Scientist: The target is a transcriptional regulator LmrA/YxaF-like C-terminal domain-containing protein from Shimia abyssi: MVLDHVDRWFEQNIFAVLEGGNPALAIETMFASVTEYFQSGGRICLVGIFALDATRDHFSDQIAGYFDRWLDSLATCLVCQGFSENCAQIISTQVVAMIQGAIILARATGDAGHFFGAVTQAGKRLCRRSE

The starting antibody Fv, numbered sequentially along each chain, is: VH: QVQLQQSGAELVKPGASVKLSCKASGYDIIDDSIYWVKQRPGQGLEWIGEINPYKGKTNFNEKFKSKATLTVDKSSSTAYMQLSSLTSEDSAVYYCTRGLVFDYWGQGTLVTVSA VL: DIQMTQSPASLSVSVGETVTITCRASENIGYSLAWYQQKQGKSPQLLVYAASKLADGVPSRFSGSGSGTQYSLKINSLQSEDFGSYYCQHYRSRTRTFGGGTKLEIK

The two are predicted to dock like this:
Amino acid sequence: MVLDHVDRWFEQNIFAVLEGGNPALAIETMFASVTEYFQSGGRICLVGIFALDATRDHFSDQIAGYFDRWLDSLATCLVCQGFSENCAQIISTQVVAMIQGAIILARATGDAGHFFGAVTQAGKRLCRRSE
Amino acid sequence: QVQLQQSGAELVKPGASVKLSCKASGYDIIDDSIYWVKQRPGQGLEWIGEINPYKGKTNFNEKFKSKATLTVDKSSSTAYMQLSSLTSEDSAVYYCTRGLVFDYWGQGTLVTVSA
Amino acid sequence: DIQMTQSPASLSVSVGETVTITCRASENIGYSLAWYQQKQGKSPQLLVYAASKLADGVPSRFSGSGSGTQYSLKINSLQSEDFGSYYCQHYRSRTRTFGGGTKLEIK
């Protein structure tokens, strides 16, 4: 039941975009999808919080699977844009960690600026390399 | 320029093991994973598995998980694949290739398993 | 596993003709599709990745297209060096599957 919600969120906002979309636009579209879902007040963007929760072991294999696939699909898009595999994996880790951390900061402080500021900076860095 | 130089042809007996090498040059081996591909005579291509030299992590086609062992020696920039318990079905050309989209290939190593 | 169905299995054509080879995935693989060329007795070489992006040094007479489950490789104005075998391959997620190949022979 909880995993059905998490599965749908990842498929709609992450996997459909990064794996099914045009690689040239996939990362930008992913940021837009995550941003839209954050603004709608959706609770599924709290998956990173569940990974840190005391119930983490209950869902650990499934949650790890979603994050592993997110990292892999994002790195694939970056490799197709010309990054080395290792560099793409490092950047993917930074982006996913940034999204999760920015959501946590925005919700904990009540200041959505933490989320929008982080996503804007990530977009500027990655869009500069789309030549 | 990127090159993957593979070891020479092997003639081995059923039941033996063989260790194939793939030496990378022209780039830093930790930048990209090394992938291995099998091609039997007159047949198509089949992915065996991969090794990430930075993390040492492997990922296998389930068909080959008990057949192949992948290692890397970063200091010599060389990846290795060991094939165990050889049978005639293992007679093939084995390629190493670099990167998620297989942009550079070794020349291949012919393995012949013959009684 | 995602299966890749490639057609035709073989094709006899003349220099100067235009050829289309198709590849179908058993499920949606988006743009995670590559094409390789293998000349007789040689290693495969990357032609196309991301369904439509040409690898460095590949002549512009080659083009890839498609998304989702249906993909094509087109070769315009065939040259004598284009004869050989062609393979599609998906690289979605953790698995990789090659198509069965297309042998392109001189007529």
């Amino acid at each position: 039941m909880v995993l059905d919600h998490v599965d749908r969120w990842f498929e709609q906002n992450i996997f459909a975009v990064l794996e099914g979309g045009n690689p040239a636009l996939a990362i930008e579209t992913m940021f837009a999808s995550v941003t839209e879902y954050f603004q709608s007040g959706g609770r599924i963007c709290l998956v990173g919080i569940f990974a840190l929760d005391a119930t983490r072991d209950h869902f650990s294999d499934q949650i790890a699977g979603y994050f592993d696939r997110w990292l892999d699909s994002l790195a694939t898009c970056l490799v197709c844009q010309g990054f080395s595999e290792n560099c793409a994996q490092i950047i993917s880790t930074q982006v996913v960690a940034m999204i999760q951390g920015a959501i946590i900061l925005a919700r904990a402080t009540g200041d959505a600026g933490h989320f929008f500021g982080a996503v804007t900076q990530a977009g500027k860095r990655l869009c500069r390399r789309s030549e | 320029q990127v090159q993957l130089q593979q070891s020479g042809a092997e003639l081995v007996k059923p039941g033996a093991s063989v260790k194939l090498s793939c030496k990378a040059s022209g780039y830093d081996i930790i930048d990209d994973s090394i992938y291995w591909v099998k091609q039997r005579p007159g047949q198509g291509l089949e992915w065996i598995g991969e090794i990430n030299p930075y993390k040492g992590k492997t990922n296998f086609n389930e068909k080959f998980k008990s057949k192949a062992t992948l290692t890397v020696d970063k200091s010599s920039s060389t990846a290795y694949m060991q094939l165990s318990s050889l049978t005639s079905e293992d007679s093939a050309v084995y390629y190493c290739t670099r990167g998620l989209v297989f942009d550079y290939w070794g020349q291949g190593t012919l393995v012949t398993v013959s009684a | 596993d995602i299966q890749m169905t490639q057609s035709p299995a073989s094709l006899s054509v003349s220099v100067g003709e235009t050829v289309t080879i198709t590849c179908r995935a058993s499920e949606n693989i988006g743009y995670s599709l590559a094409w390789y060329q293998q000349k007789q007795g040689k290693s495969p070489q990357l032609l196309v990745y991301a369904a439509s992006k040409l690898a460095d040094g590949v002549p512009s007479r080659f083009s890839g297209s498609g998304s989702g489950t249906q993909y094509s490789l087109k070769i315009n104005s065939l040259q004598s060096e284009d004869f050989g075998s062609y393979y599609c391959q998906h690289y979605r997620s953790r698995t990789r599957t090659f198509g069965g190949g297309t042998k392109l022979e001189i007529k």

Colleague: Every structure and binding outcome here comes from a prediction model, with nothing measured.

Scientist: What happens in the first round, with heavy-chain V101→L / light-chain R94→K?

Colleague: Predicted affinity rises sharply, and the pair becomes the running best. In CDR-H3, V101 has no stable contact, whereas the longer leucine reaches target V79 and C80. In CDR-L3, lysine keeps arginine's salt bridge to target D72. Heavy-chain L100 also settles against target V79, and light-chain R92 against target E19. Better coverage of a hydrophobic helix surface is a plausible cause, though neither mutation is tested alone.

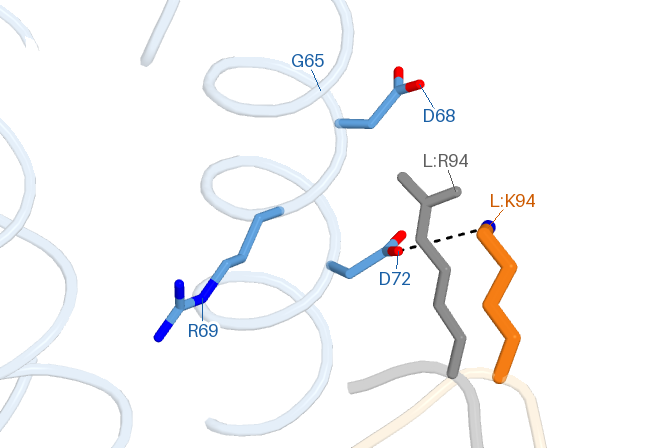
Light-chain R94→K near target G65, D68, R69 and D72, with the old side chain gray, the new one orange and target residues blue. The close-ups each come from a single predicted structure, whose polar contacts are dashed; the discussion ignores those that don't recur across predictions.

Scientist: And heavy-chain Y54→F, in CDR-H2?

Colleague: Predicted affinity holds about level, so tyrosine stays. Either ring rests against target N86, suggesting that the hydroxyl adds little in this design.

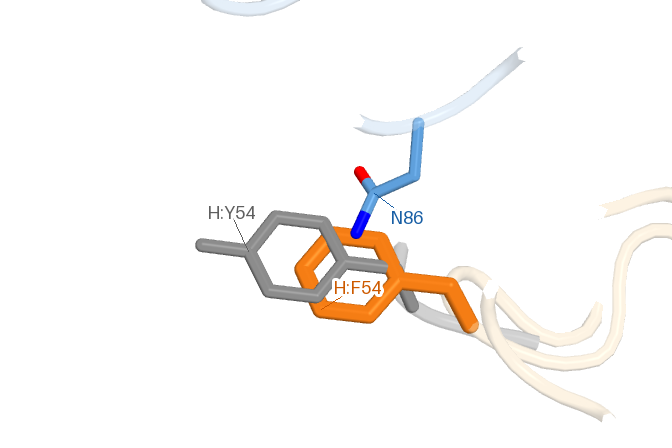
Heavy-chain Y54→F beside target N86.

Scientist: How does heavy-chain D32→R / heavy-chain N52→R / light-chain R92→H fare?

Colleague: The calculation strongly disfavors it. In the running best, D32 of CDR-H1 lies against target S84 and hydrogen-bonds to the backbone of target E85, despite their like charges. N52 grazes target Q89, and R92 forms a salt bridge with target E19. The mutant has no reliable placement on the target, so there are no new contacts to interpret. The arginines may be too bulky, but no single mutation can be blamed.

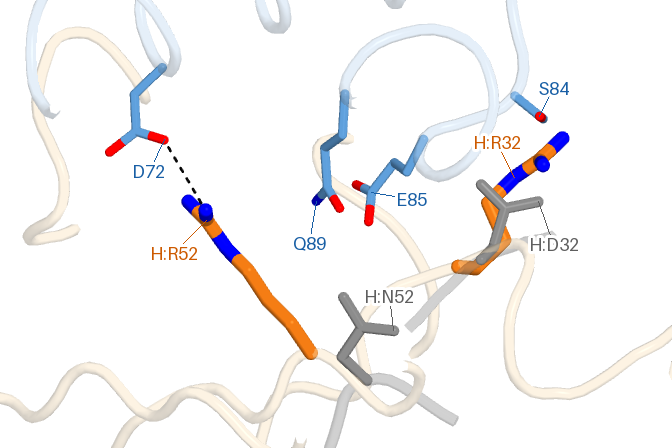
Heavy-chain D32→R / N52→R with target D72, S84, E85 and Q89.

Scientist: What about heavy-chain Y35→R / heavy-chain G99→W / light-chain Y49→W?

Colleague: Predicted affinity falls steeply. Beforehand, Y35 in CDR-H1 hydrogen-bonds to target E85, G99 in CDR-H3 just reaches that same glutamate, and framework Y49 leans on target C80. Afterward, the model cannot settle on a complex. Tryptophan in place of glycine could crowd the space around E85, although that is only a guess.

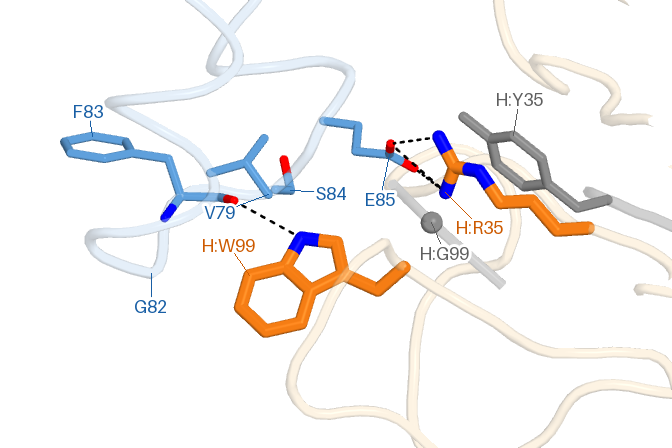
Heavy-chain G99→W / Y35→R with target V79, G82, F83, S84 and E85.

Scientist: Where does heavy-chain D31→Y / light-chain R92→N lead?

Colleague: It is disfavored by the calculation. In CDR-H1, tyrosine preserves aspartate's contact with target S84 and its backbone hydrogen bonds to target E85 and N86, and it adds contact with target C87. Heavy-chain I30 and N52 gain hydrogen bonds to N86 too. In CDR-L3, however, asparagine gives up the salt bridge and only skims target E19. The lost positive charge may outweigh the gains, but the two mutations are not separated.

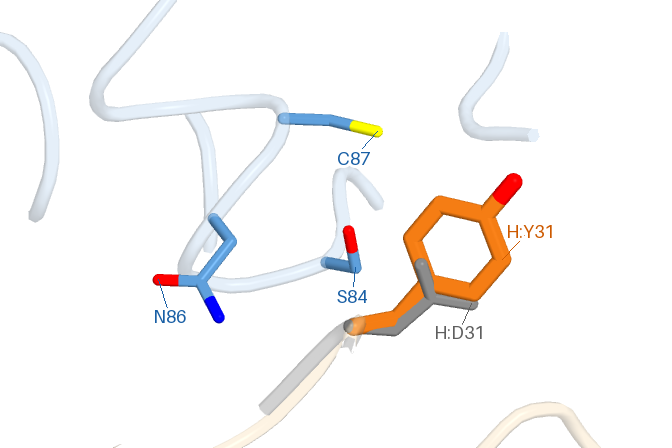
Heavy-chain D31→Y with target S84, N86 and C87.

Scientist: What does light-chain K53→S do in CDR-L2?

Colleague: Predicted affinity hardly moves, and lysine is retained. It only brushes target C80, and serine makes no lasting contact, so there seems little to lose here.

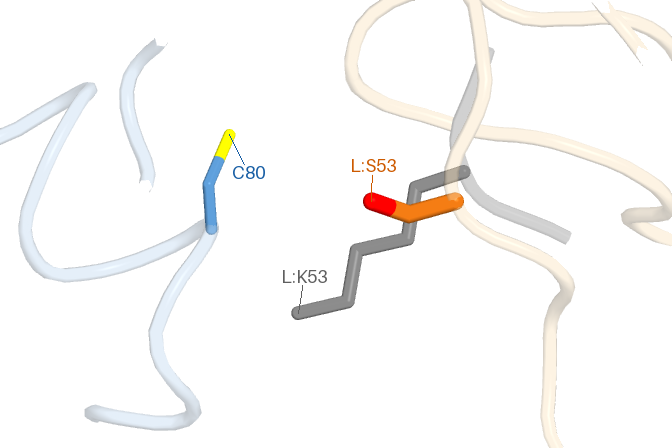
Light-chain K53→S near target C80.

Scientist: And light-chain R92→K?

Colleague: The calculation has no real preference, so arginine stays. Lysine loses the packing and salt bridge with target E19 while remaining near the like-charged target R69. That particular bridge therefore looks dispensable, at least when the position keeps its positive charge.

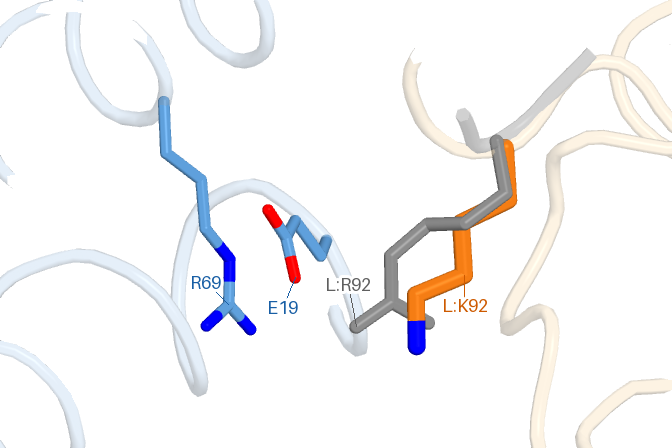
Light-chain R92→K with target E19 and R69.

Scientist: Suppose the mutation is heavy-chain Y54→A.

Colleague: Predicted affinity is essentially unchanged, and the running best stands. Alanine scarcely reaches target N86, where the ring sits snugly. Together with the phenylalanine result, this suggests that the ring's contact is worth little at this stage.

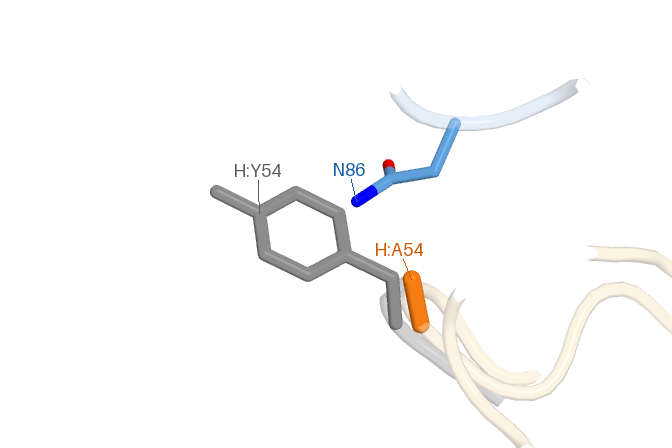
Heavy-chain Y54→A beside target N86.

Scientist: What comes of heavy-chain D32→S / heavy-chain N52→Q / light-chain Y31→R?

Colleague: A large fall in predicted affinity. The mutations replace D32, with its hold on target S84 and E85, N52 at the edge of target Q89, and the CDR-L1 ring that covers target G20, G21, N22 and P23. No dependable arrangement emerges for the mutant. This and the earlier set that replaces D32 both do badly, which hints at its importance without isolating it.

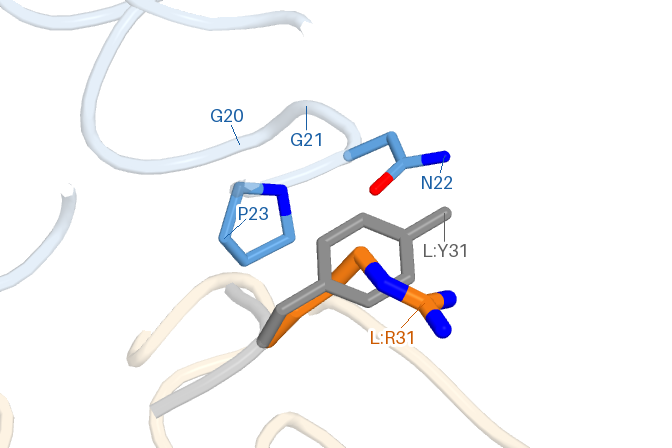
Light-chain Y31→R with target G20, G21, N22 and P23.

Scientist: Then how about heavy-chain N52→Q alone?

Colleague: Predicted affinity rises, and glutamine joins the running best. It makes no persistent contact itself, losing even asparagine's faint touch on target Q89. Instead, heavy-chain D31 gains packing and a hydrogen bond with target N86, and heavy-chain Y54 gains a hydrogen bond to target E85 while heavy-chain Y35 loses its own. The benefit appears indirect, perhaps from a resettling of neighboring loops. The previous round's fall thus probably involves one or both of its other mutations.

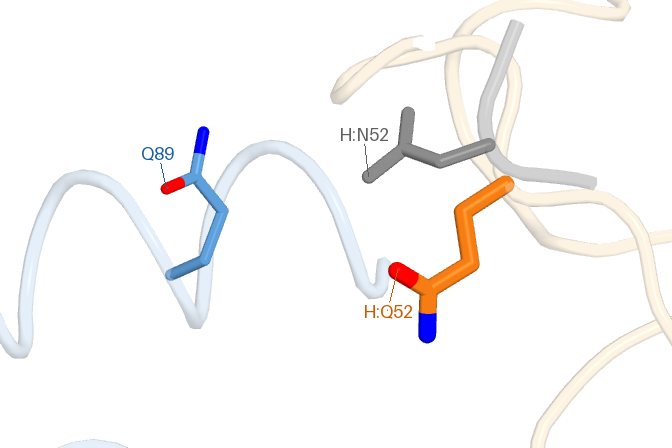
Heavy-chain N52→Q near target Q89.

Scientist: What is the result of heavy-chain L100→F, in CDR-H3?

Colleague: It is heavily disfavored by the calculation. Leucine fits against target T76 and V79, with a backbone hydrogen bond to target E85. Phenylalanine keeps that bond and T76, but trades V79 for contact with E85. Heavy-chain D31 also stops packing against target N86, and light-chain Y91 against target C80. The larger, flat ring seems to fit poorly and disturb both chains, so hydrophobicity alone is apparently not enough.

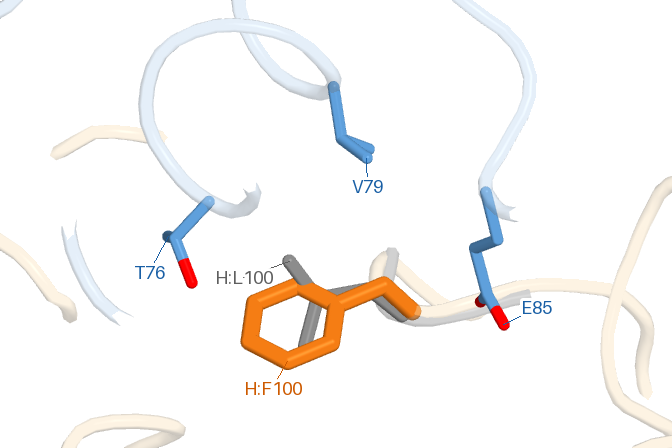
Heavy-chain L100→F with target T76, V79 and E85.

Scientist: Next is heavy-chain I30→Y / light-chain Y31→F / light-chain S52→D.

Colleague: The calculation favors this set, and all three are carried forward. Heavy-chain position 30 only grazes target N86 either way, and light-chain position 52, in CDR-L2, has no regular contact before or after. The visible change is at light-chain 31. Tyrosine lies along target G20 to P23, whereas phenylalanine nestles among target E19, P23, T76 and C77 and makes a backbone hydrogen bond with E19. Losing the hydroxyl may let the ring sit between the helices, though the gain belongs to the set as a whole.

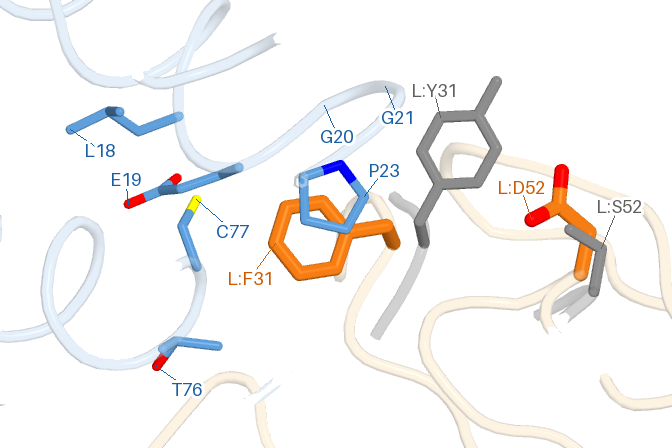
Light-chain Y31→F / S52→D with target L18, E19, G20, G21, P23, T76 and C77.

Scientist: How does light-chain R92→D turn out?

Colleague: Predicted affinity falls. Arginine lies against target E19 and pairs with its charge, while aspartate makes no consistent contact. Since lysine is tolerated earlier without the bridge, the likelier explanation is the charge reversal beside an acidic target residue.

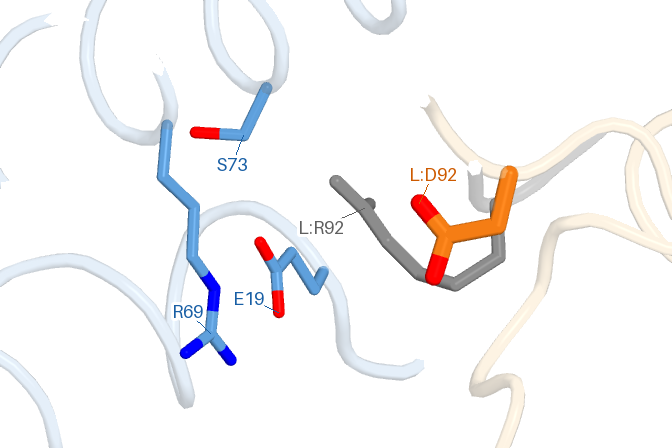
Light-chain R92→D with target E19, R69 and S73.

Scientist: And heavy-chain D31→P / light-chain S32→K / light-chain Y49→F?

Colleague: Predicted affinity falls a long way. The antibody shifts on the target. Proline keeps contact with target N86 but loses S84 and the hydrogen bonds to E85 and N86. Heavy-chain D32 loses its hold on S84 and E85, and heavy-chain S33 its backbone bond to E85. F49 only skims target V79 and C80, where tyrosine rests on C80.

There are gains. In CDR-L1, where serine just reaches target T76, lysine lies against E19 and T76 and bonds to the L18 and E19 backbone. Heavy-chain K57 also forms a salt bridge with target D68. These apparently cannot make up for the disrupted CDR-H1, where the rigid proline is a reasonable but unproven suspect.

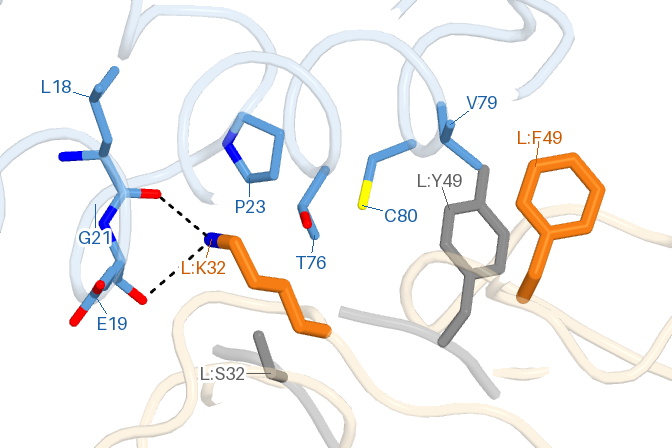
Light-chain S32→K / Y49→F with target L18, E19, G21, P23, T76, V79 and C80.

Scientist: What about light-chain Y91→H, in CDR-L3?

Colleague: The calculation rates it about the same, so tyrosine remains. The smaller histidine ring loosens the contact with target T76, which suggests that this packing is secondary.

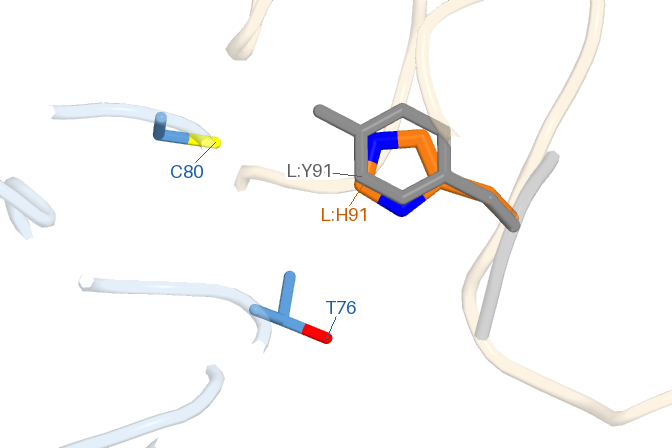
Light-chain Y91→H with target T76 and C80.

Scientist: How does heavy-chain D31→E / light-chain G30→K / light-chain Y49→N compare?

Colleague: It is disfavored by the calculation. Glutamate keeps the backbone bonds to target E85 and N86 and hydrogen-bonds to S84 and N86. In CDR-L1, glycine just brushes target E19 and G20, while lysine forms salt bridges with target E11 and E19, though near the positive R69. Asparagine retains little of tyrosine's contact with target C80. Meanwhile, light-chain F31 loses its backbone bond to E19 and its packing against P23 and T76. New salt bridges may be poor compensation for unseating those aromatic contacts.

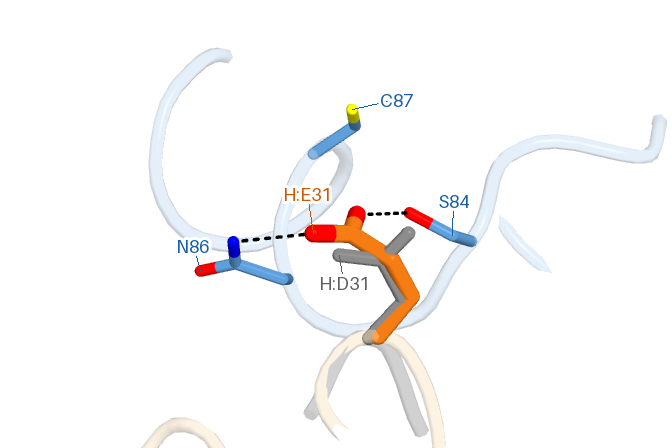
Heavy-chain D31→E with target S84, N86 and C87.

Scientist: And light-chain A50→I, in CDR-L2?

Colleague: Predicted affinity falls. Isoleucine keeps alanine's contact with target P23 and adds C80, but heavy-chain L101 loses target V79, and light-chain F31 loses its packing and backbone bond with target E19. The branched side chain probably acts as a wedge, costing its neighbors more than it gains.

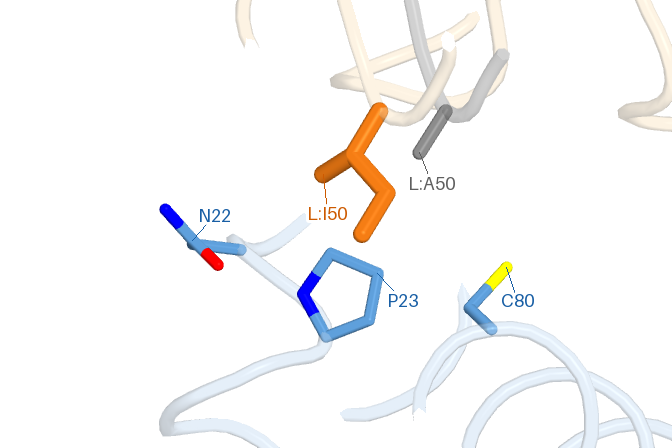
Light-chain A50→I with target N22, P23 and C80.

Scientist: Which design comes out best overall?

Colleague: The one carrying heavy-chain I30→Y / N52→Q / V101→L and light-chain Y31→F / S52→D / R94→K. The calculation favors it strongly over the start and models its interface with confidence: VH: QVQLQQSGAELVKPGASVKLSCKASGYDIYDDSIYWVKQRPGQGLEWIGEIQPYKGKTNFNEKFKSKATLTVDKSSSTAYMQLSSLTSEDSAVYYCTRGLLFDYWGQGTLVTVSA VL: DIQMTQSPASLSVSVGETVTITCRASENIGFSLAWYQQKQGKSPQLLVYAADKLADGVPSRFSGSGSGTQYSLKINSLQSEDFGSYYCQHYRSKTRTFGGGTKLEIK

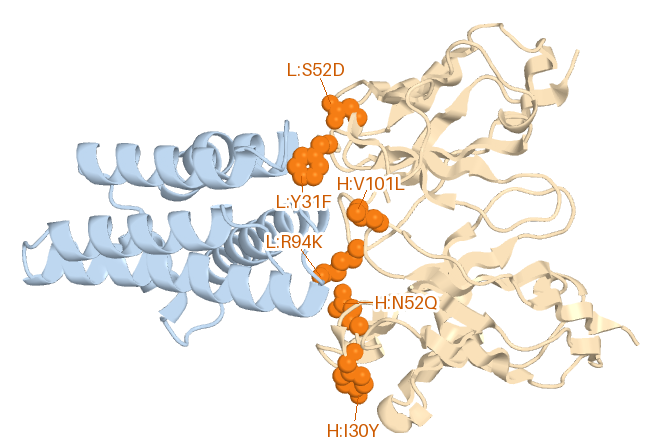
The whole final complex, with the target pale blue, the binder pale orange and side chains that differ from the start as orange spheres.

Scientist: So what does this target want from a binder?

Colleague: The predictions favor close-fitting hydrophobic side chains on the helix bearing target T76, V79 and C80. That means leucines at heavy-chain 100 and 101, with tyrosine at light-chain 49. Next to them, they favor phenylalanine at light-chain 31 among target E19, P23, T76 and C77, and a small residue at light-chain 50.

Around target S84, E85 and N86, the favored designs keep the hydrogen bonds of heavy-chain D31, D32 and S33, many involving backbone, with glutamine at heavy-chain 52 apparently helping indirectly. They also keep positive side chains at light-chain 92 and 94, facing target E19 and D72. Light-chain 53 and 91 look tolerant, as does heavy-chain 54, although it is varied only before it gains its bond to E85.

The predictions argue against phenylalanine at heavy-chain 100, extra bulk at light-chain 50, an acid at light-chain 92, and combinations that disturb CDR-H1 or unseat light-chain F31, even when they add contacts elsewhere.